Student: The target is a bacterial Sua5/YciO/YrdC/YwlC family protein: MHTVLLAQTDTTVGFLSQDARKLALIKERPDNKPFIQSFDSLQRYSEMGGRVPQKFKNRVRRSKAKTFVINNRSIRIVSSGEHHHLLKQYGWLYSTSANAKGCAFERGFAQSQADIVVEDSRGLYEGKPSSIYRLNAKQIKRLR

The starting nanobody, numbered sequentially along its chain, is: EVQLVESGGGLVQAGGSLRLSCVASGIEVSKHSMAWYRQPPGNERDWVATIGGLKAGYADSVKGRFTVSRDNAKNTLYLQMNSLEPEDTATYYCWDYRSKIWGQGTLVTVSS

Co-folded model of the target and the binder:
């Protein structure tokens, strides 16, 4: 999938795509900096080779607005809500905030760079960023 | 220091064309997301067009009539405006998203 979506996520308005290179061009970011990868379920993450220790699976599965850093990859499981319905159509999408480098959200810019605008009853707006946690075999530790 | 200088505005009859220029210094226009905005008399600035890292995009009101482009050798951003209408009357501004710098603006007046 090479389409760039503009949509309200579970945290903030974002650009979403399976094409990380297109997102890097929009954000003027080096290709070697990964984007958050959002999955419609923990099962989807597992099918793509991801691992979460059994003792943490329910915490990850039920998480809301939380990003987990696992093996230096930032992932999010979005198992419910309006954003889940969008993710389910693709299984997973890379995501980043819908703004030019160093700027707040501005609809003109965001609209110009997306192929499709997906707007539900929430509209498009900047929300609070997710909490970020490091997750490994031993612990889940909040990073911010 | 980043500076953006717009030019090419003027008086034109409806149905006519103008090309606006935005000469940049302190940045390379080929490497920046940049935009044109306009401020109609007595109104707020409205987005017109963006040439970004991935592609160009346009407001619905100008789509098909206006084209944003750049000349990297001259370090200049252009706005080609065709089929001008009186409602296109405004001061047009160049904007660099990364540096957050506006130009001084160039006035376009479209008479009927």
């Amino acid at each position: 999938m090479h389409t760039v979506l503009l949509a309200q996520t579970d945290t903030t308005v974002g650009f979403l795509s399976q094409d990380a290179r297109k997102l890097a061009l929009i954000k003027e970011r080096p290709d070697n900096k990964p984007f958050i990868q959002s999955f419609d379920s923990l099962q989807r993450y597992s099918e793509m080779g991801g691992r979460v220790p059994q003792k943490f699976k329910n915490r990850v599965r039920r998480s809301k607005a939380k990003t987990f850093v696992i093996n230096n990859r930032s992932i999010r499981i979005v198992s419910s809500g309006e954003h889940h319905h969008l993710l389910k159509q693709y299984g997973w999408l890379y995501s980043t905030s819908a703004n030019a480098k160093g700027c707040a959200f501005e609809r003109g810019f965001a609209q110009s760079q997306a192929d499709i605008v997906v707007e539900d009853s929430r509209g498009l707006y900047e929300g609070k960023p997710s909490s970020i946690y490091r997750l490994n075999a031993k612990q889940i530790k909040r990073l911010r | 220091e980043v500076q953006l200088v717009e030019s090419g505005g003027g008086l034109v009859q409806a149905g006519g064309s103008l090309r606006l220029s935005c000469v940049a210094s302190g940045i390379e226009v080929s490497k920046h997301s940049m935009a044109w905005y306009r401020q109609p008399p007595g109104n707020e600035r409205d987005w017109v067009a963006t040439i970004g890292g991935l592609k160009a995009g346009y407001a619905d009101s100008v789509k098909g009539r206006f084209t944003v482009s750049r000349d990297n050798a001259k370090n200049t951003l252009y706005l080609q405006m065709n089929s001008l209408e009186p409602e296109d009357t405004a001061t047009y501004y160049c904007w660099d998203y990364r540096s957050k710098i506006w130009g001084q603006g160039t006035l376009v007046t479209v008479s009927s």

Tutor: All structures and binding effects here are computed predictions rather than measurements.

Student: The first trial is Y97W. In the binder's CDR3, Tyr97 rests against the target's Ala100 and Phe109. Is this mutation likely to harm binding?

Tutor: Yes, it is predicted to be very harmful. No reliable bound arrangement emerges. Tryptophan is still aromatic, but its larger double ring may not fit the space tyrosine occupies. The starting design stays as the reference.

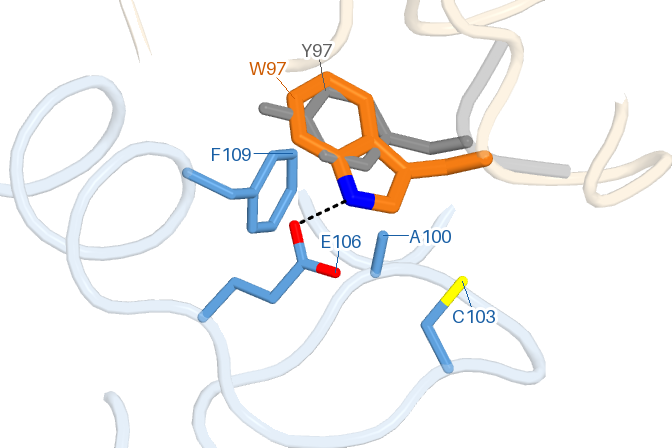
Y97W beside target Ala100, Cys103, Glu106 and Phe109, with the old side chain gray, the new one orange and target residues blue. Here and below, any dashes link polar atoms that lie close in one sampled model; the text counts only contacts that most of the models share.

Student: Gly52, in CDR2, only grazes the target's Gln113. If the reference acquires G52S, which way would binding move?

Tutor: Probably nowhere; the prediction stays about flat. Ser52 hydrogen-bonds to Gln113, but the binder's Leu54 loses its backbone bond to that residue, and its Thr50 shifts from target Ser112 to Phe109. Gain and loss may cancel, and the mutation is not kept.

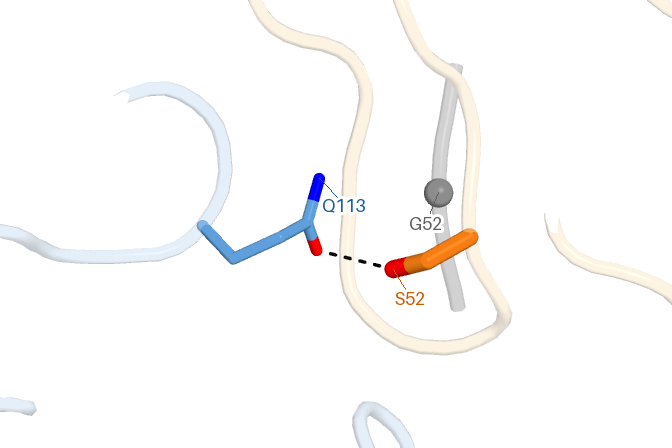
G52S beside target Gln113.

Student: Should I prioritize Y97V, which puts valine where the ring meets target Ala100 and Phe109?

Tutor: No, predicted binding falls sharply, and the binder has no dependable placement. Valine is hydrophobic but probably too short to replace the ring. With tryptophan also disfavored, shape seems to matter here.

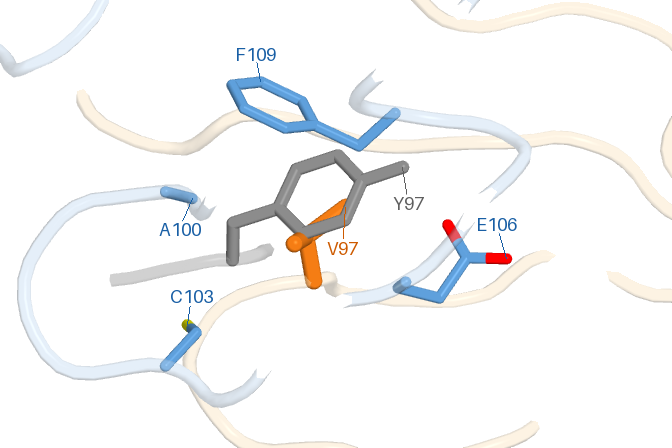
Y97V near target Ala100, Cys103, Glu106 and Phe109.

Student: In CDR1, Ser33 hydrogen-bonds to the target's Glu28 and leans on its Phe109. Is S33N likely to be harmful?

Tutor: No, it is likely beneficial, and it becomes the reference. Asn33 keeps both contacts, packs against Glu28, bonds to it through its own backbone too, and hydrogen-bonds to the backbone of target Ile26. Binder Thr50 also meets Phe109. The longer amide, both donor and acceptor, plausibly reaches partners that serine cannot.

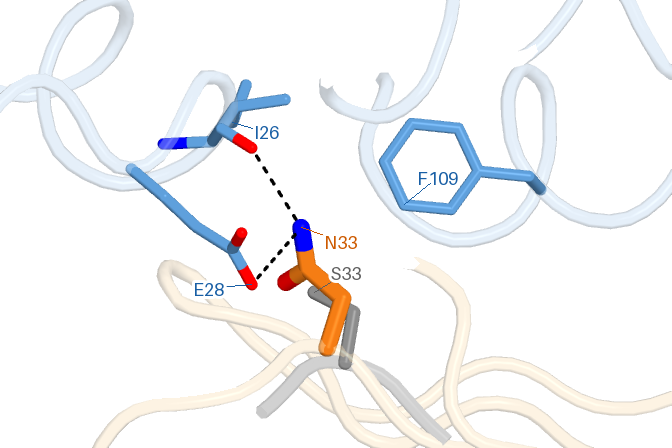
S33N with target Ile26, Glu28 and Phe109.

Student: Tyr97 now touches target Cys103 as well as Ala100 and Phe109. Where would Y97D take binding?

Tutor: Steeply downward, most likely, with no trustworthy complex predicted. Aspartate removes the ring and brings a charge to a largely nonpolar patch. Since uncharged replacements also fare badly, losing tyrosine's fit may be explanation enough.

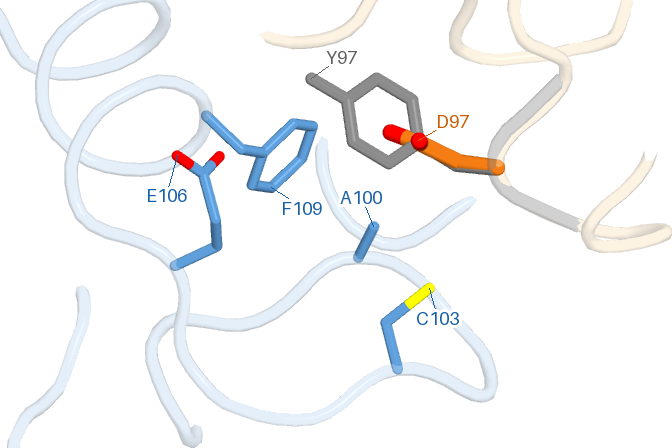
Y97D laid onto the earlier design's pose, near target Ala100, Cys103, Glu106 and Phe109.

Student: Gly57 in CDR2 makes only glancing contact with the target's Ser112. Is G57P one to prioritize?

Tutor: No, expected binding drops heavily, and the docking becomes uncertain. So light a contact hardly explains that. Proline restricts the backbone and lacks an amide hydrogen, so it may distort this stretch of the binder.

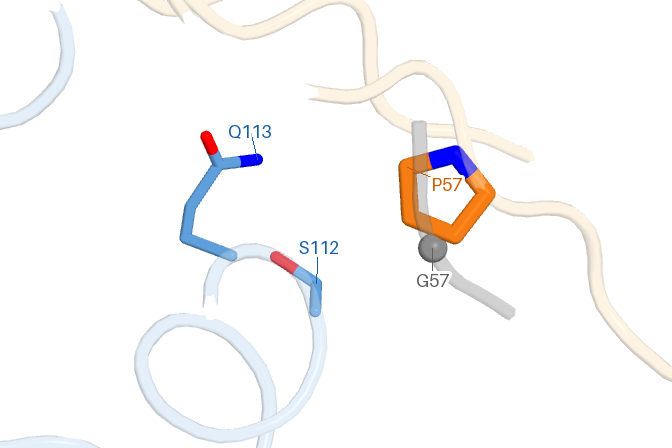
G57P near target Ser112 and Gln113.

Student: G52S comes up again, this time with Asn33 present. Gly52 still just brushes target Gln113. Is harm likely?

Tutor: No, here a benefit is predicted, and Ser52 joins the reference. It hydrogen-bonds to Gln113, while Leu54 again loses its backbone bond there and Asn33 gives up its side-chain bond to target Glu28. These contacts don't explain the different outcome, but the comparison suggests that a mutation's value depends on the residues around it.

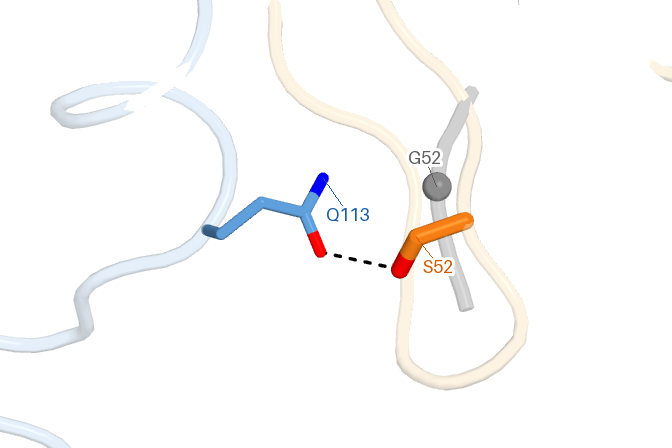
G52S on the Asn33 design, beside target Gln113.

Student: Thr50, in CDR2, sits against the target's Phe109. Suppose the reference gains T50K. Which direction does binding go?

Tutor: Far downward, by prediction, and no clear binding geometry remains. Threonine is compact and uncharged. Lysine probably crowds this spot, or buries a charge beside the aromatic ring without a partner.

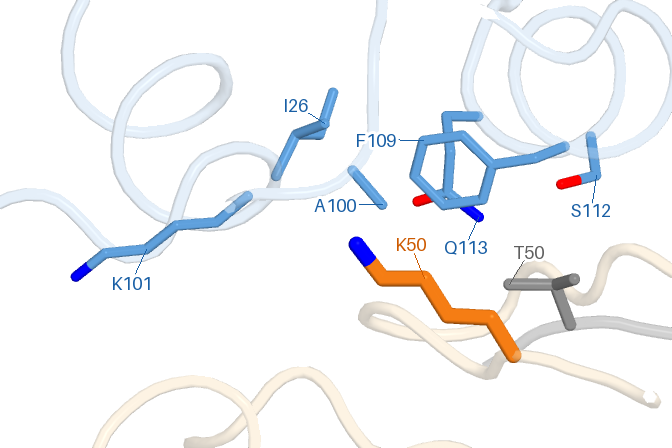
T50K among target Ile26, Ala100, Lys101, Phe109, Ser112 and Gln113.

Student: Asn33 bonds to the target's Ile26 backbone, bonds to Glu28 through its own backbone, and packs against Glu28 and Phe109. Does N33K deserve priority?

Tutor: No, modelled binding falls a long way, leaving no credible pose. A salt bridge with Glu28 might look possible, but lysine is probably too long to fit and cannot reproduce the amide's bonding geometry.

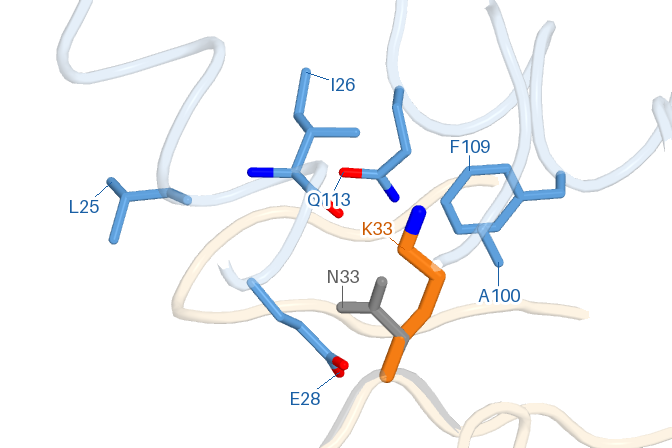
N33K laid onto the earlier design's pose, near target Leu25, Ile26, Glu28, Ala100, Phe109 and Gln113.

Student: N33I offers a hydrophobic side chain to those same partners, Ile26, Glu28 and Phe109. Is it likely to hurt?

Tutor: Yes, the predicted harm is large. Ile33 keeps only Phe109, and the interface rearranges. Binder Ser52 loses target Gln113, and Leu54 leaves target Lys22 and Leu25. The binder's Lys55 and Tyr97 gain bonds to the target backbone at Gln113 and Ala104, respectively, and its Trp95 meets Glu106, but these apparently fail to compensate. Position 33 seems to need a small polar side chain.

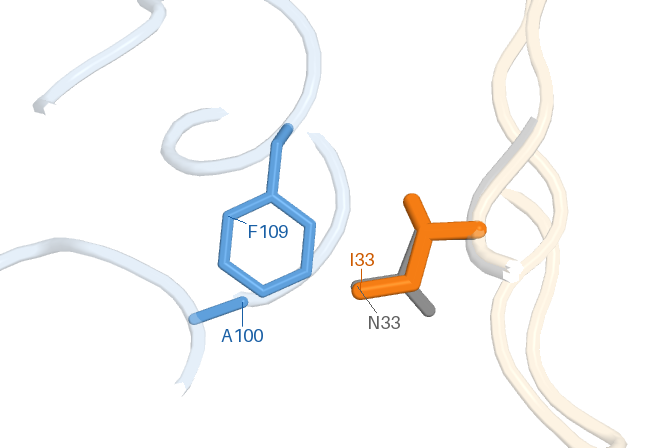
N33I with the old binder laid onto the new pose, near target Ala100 and Phe109.

Student: Gly53 in CDR2 scarcely reaches the target's Leu25. With G53M in the reference, how would binding move?

Tutor: Upward, most likely, and Met53 is carried forward. It packs against Leu25, on a target helix. A flexible, nonpolar side chain plausibly covers hydrophobic surface that glycine leaves open.

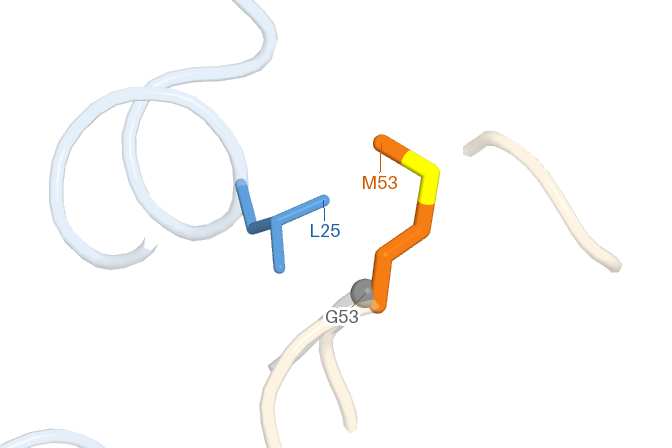
G53M beside target Leu25.

Student: Next door, Leu54 nestles against the target's Lys22, Leu25 and Ile26. Should I prioritize L54F?

Tutor: There is no particular reason to; predicted binding is about unchanged. Phe54 keeps those partners and adds target Val4, while binder Arg98 comes near the like-charged target Lys101. That repulsion might offset the extra packing, or leucine may already fill the patch adequately. The reference keeps Leu54.

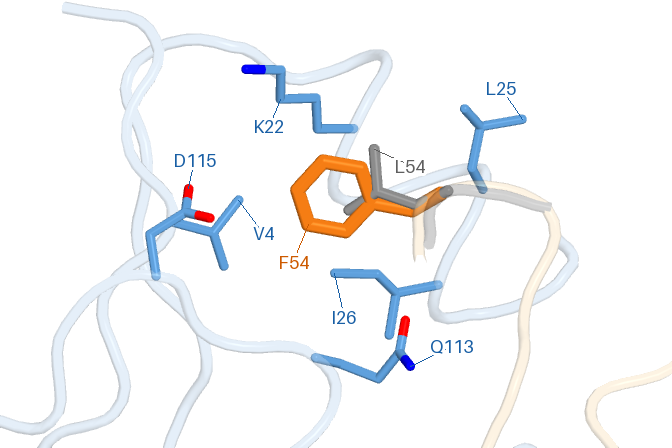
L54F with target Val4, Lys22, Leu25, Ile26, Gln113 and Asp115.

Student: Ser52 holds its hydrogen bond to target Gln113. Is S52P likely to be harmful?

Tutor: Yes, severely so in the prediction, which finds no convincing way to dock the binder. Proline has no hydroxyl for that bond. Yet glycine lacks one too and is accommodated, so strain in the CDR2 backbone is the likelier cause.

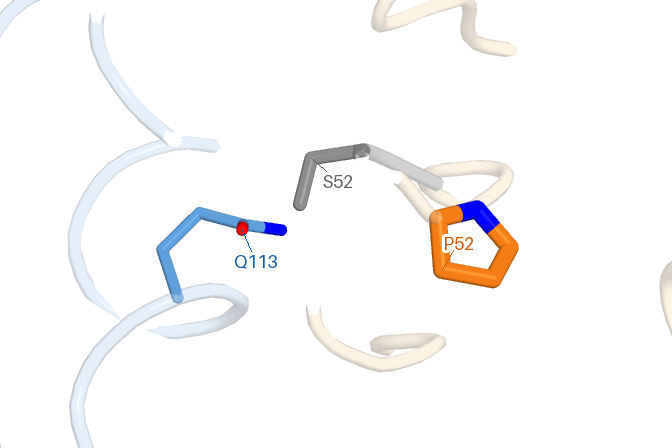
S52P beside target Gln113.

Student: And if the reference takes S52E instead, replacing the serine that bonds to Gln113, where does binding go?

Tutor: Strongly downward, most likely, again without a well-defined complex. Glutamate can accept hydrogen bonds, but it is longer and charged. Taken together, the variants suggest a tight space that suits small, neutral residues without proline's rigidity.

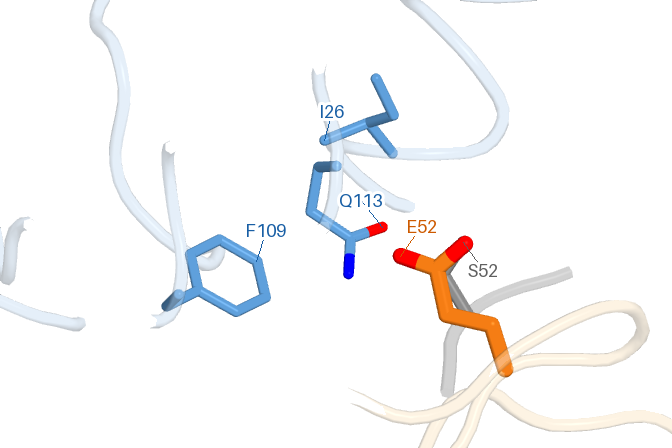
S52E near target Ile26, Phe109 and Gln113.

Student: The binder's Lys100, in CDR3, hydrogen-bonds to the backbone of target Gly102. Should K100D be a priority?

Tutor: No, computed binding falls greatly. Asp100 makes no lasting contact with the target. Elsewhere, binder Met53 touches target Glu28, and Arg98 approaches the positive target Lys101. Lysine can reach out and donate a hydrogen bond to a backbone carbonyl, whereas aspartate is short and cannot donate, which probably contributes to the loss.

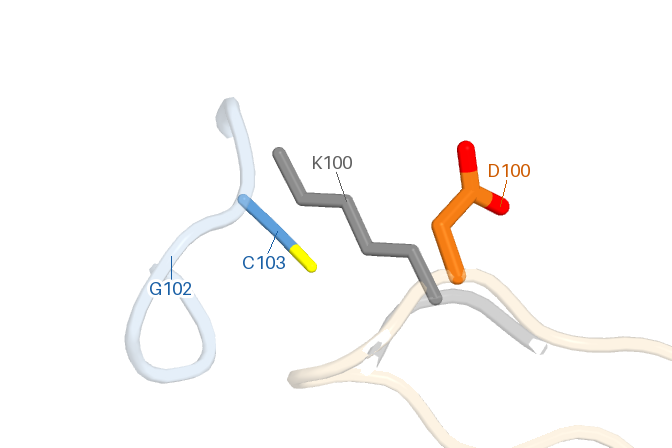
K100D near target Gly102 and Cys103.

Student: Which design comes out best overall?

Tutor: The one carrying S33N, G52S and G53M. It has a confidently modelled interface and is predicted to bind far better than the start: EVQLVESGGGLVQAGGSLRLSCVASGIEVSKHNMAWYRQPPGNERDWVATISMLKAGYADSVKGRFTVSRDNAKNTLYLQMNSLEPEDTATYYCWDYRSKIWGQGTLVTVSS

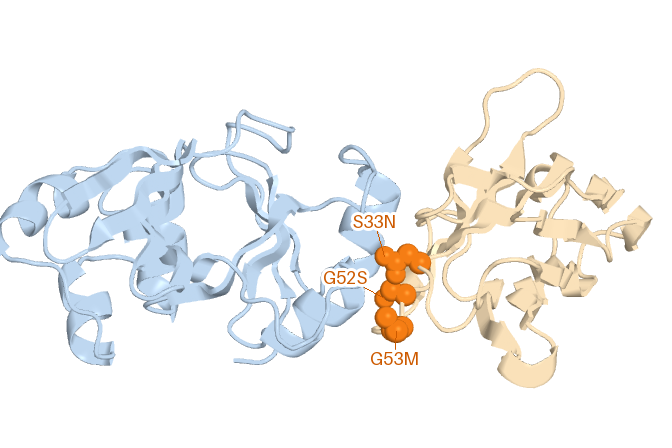
The whole final complex, with the target pale blue, the binder pale orange and side chains that differ from the start as orange spheres.

Student: So what does this target want from a binder?

Tutor: The predictions favor close-fitting, uncharged side chains around the target's Phe109: tyrosine at binder position 97, compact threonine at 50, and asparagine at 33, which also bonds to target Ile26 and Glu28. In CDR2, they favor serine at 52 facing Gln113, at least alongside Asn33. They also favor hydrophobic cover for the helix bearing Leu25, from methionine at 53 and either leucine or phenylalanine at 54. In CDR3, lysine at 100 supplies a donor to the target's Gly102 backbone.

Other modelled contacts persist but are never tested by mutation. Binder Lys55 and Arg98 form salt bridges with target Asp115 and Glu28, respectively. In the framework, Tyr37 bonds to target Glu106, and Trp47 lies against the helix carrying Gly108, Gln111 and Ser112.

The predictions disfavor tryptophan, valine or aspartate at 97, isoleucine at 33, long charged side chains at 33, 50 or 52, proline at 52 or 57, and aspartate at 100.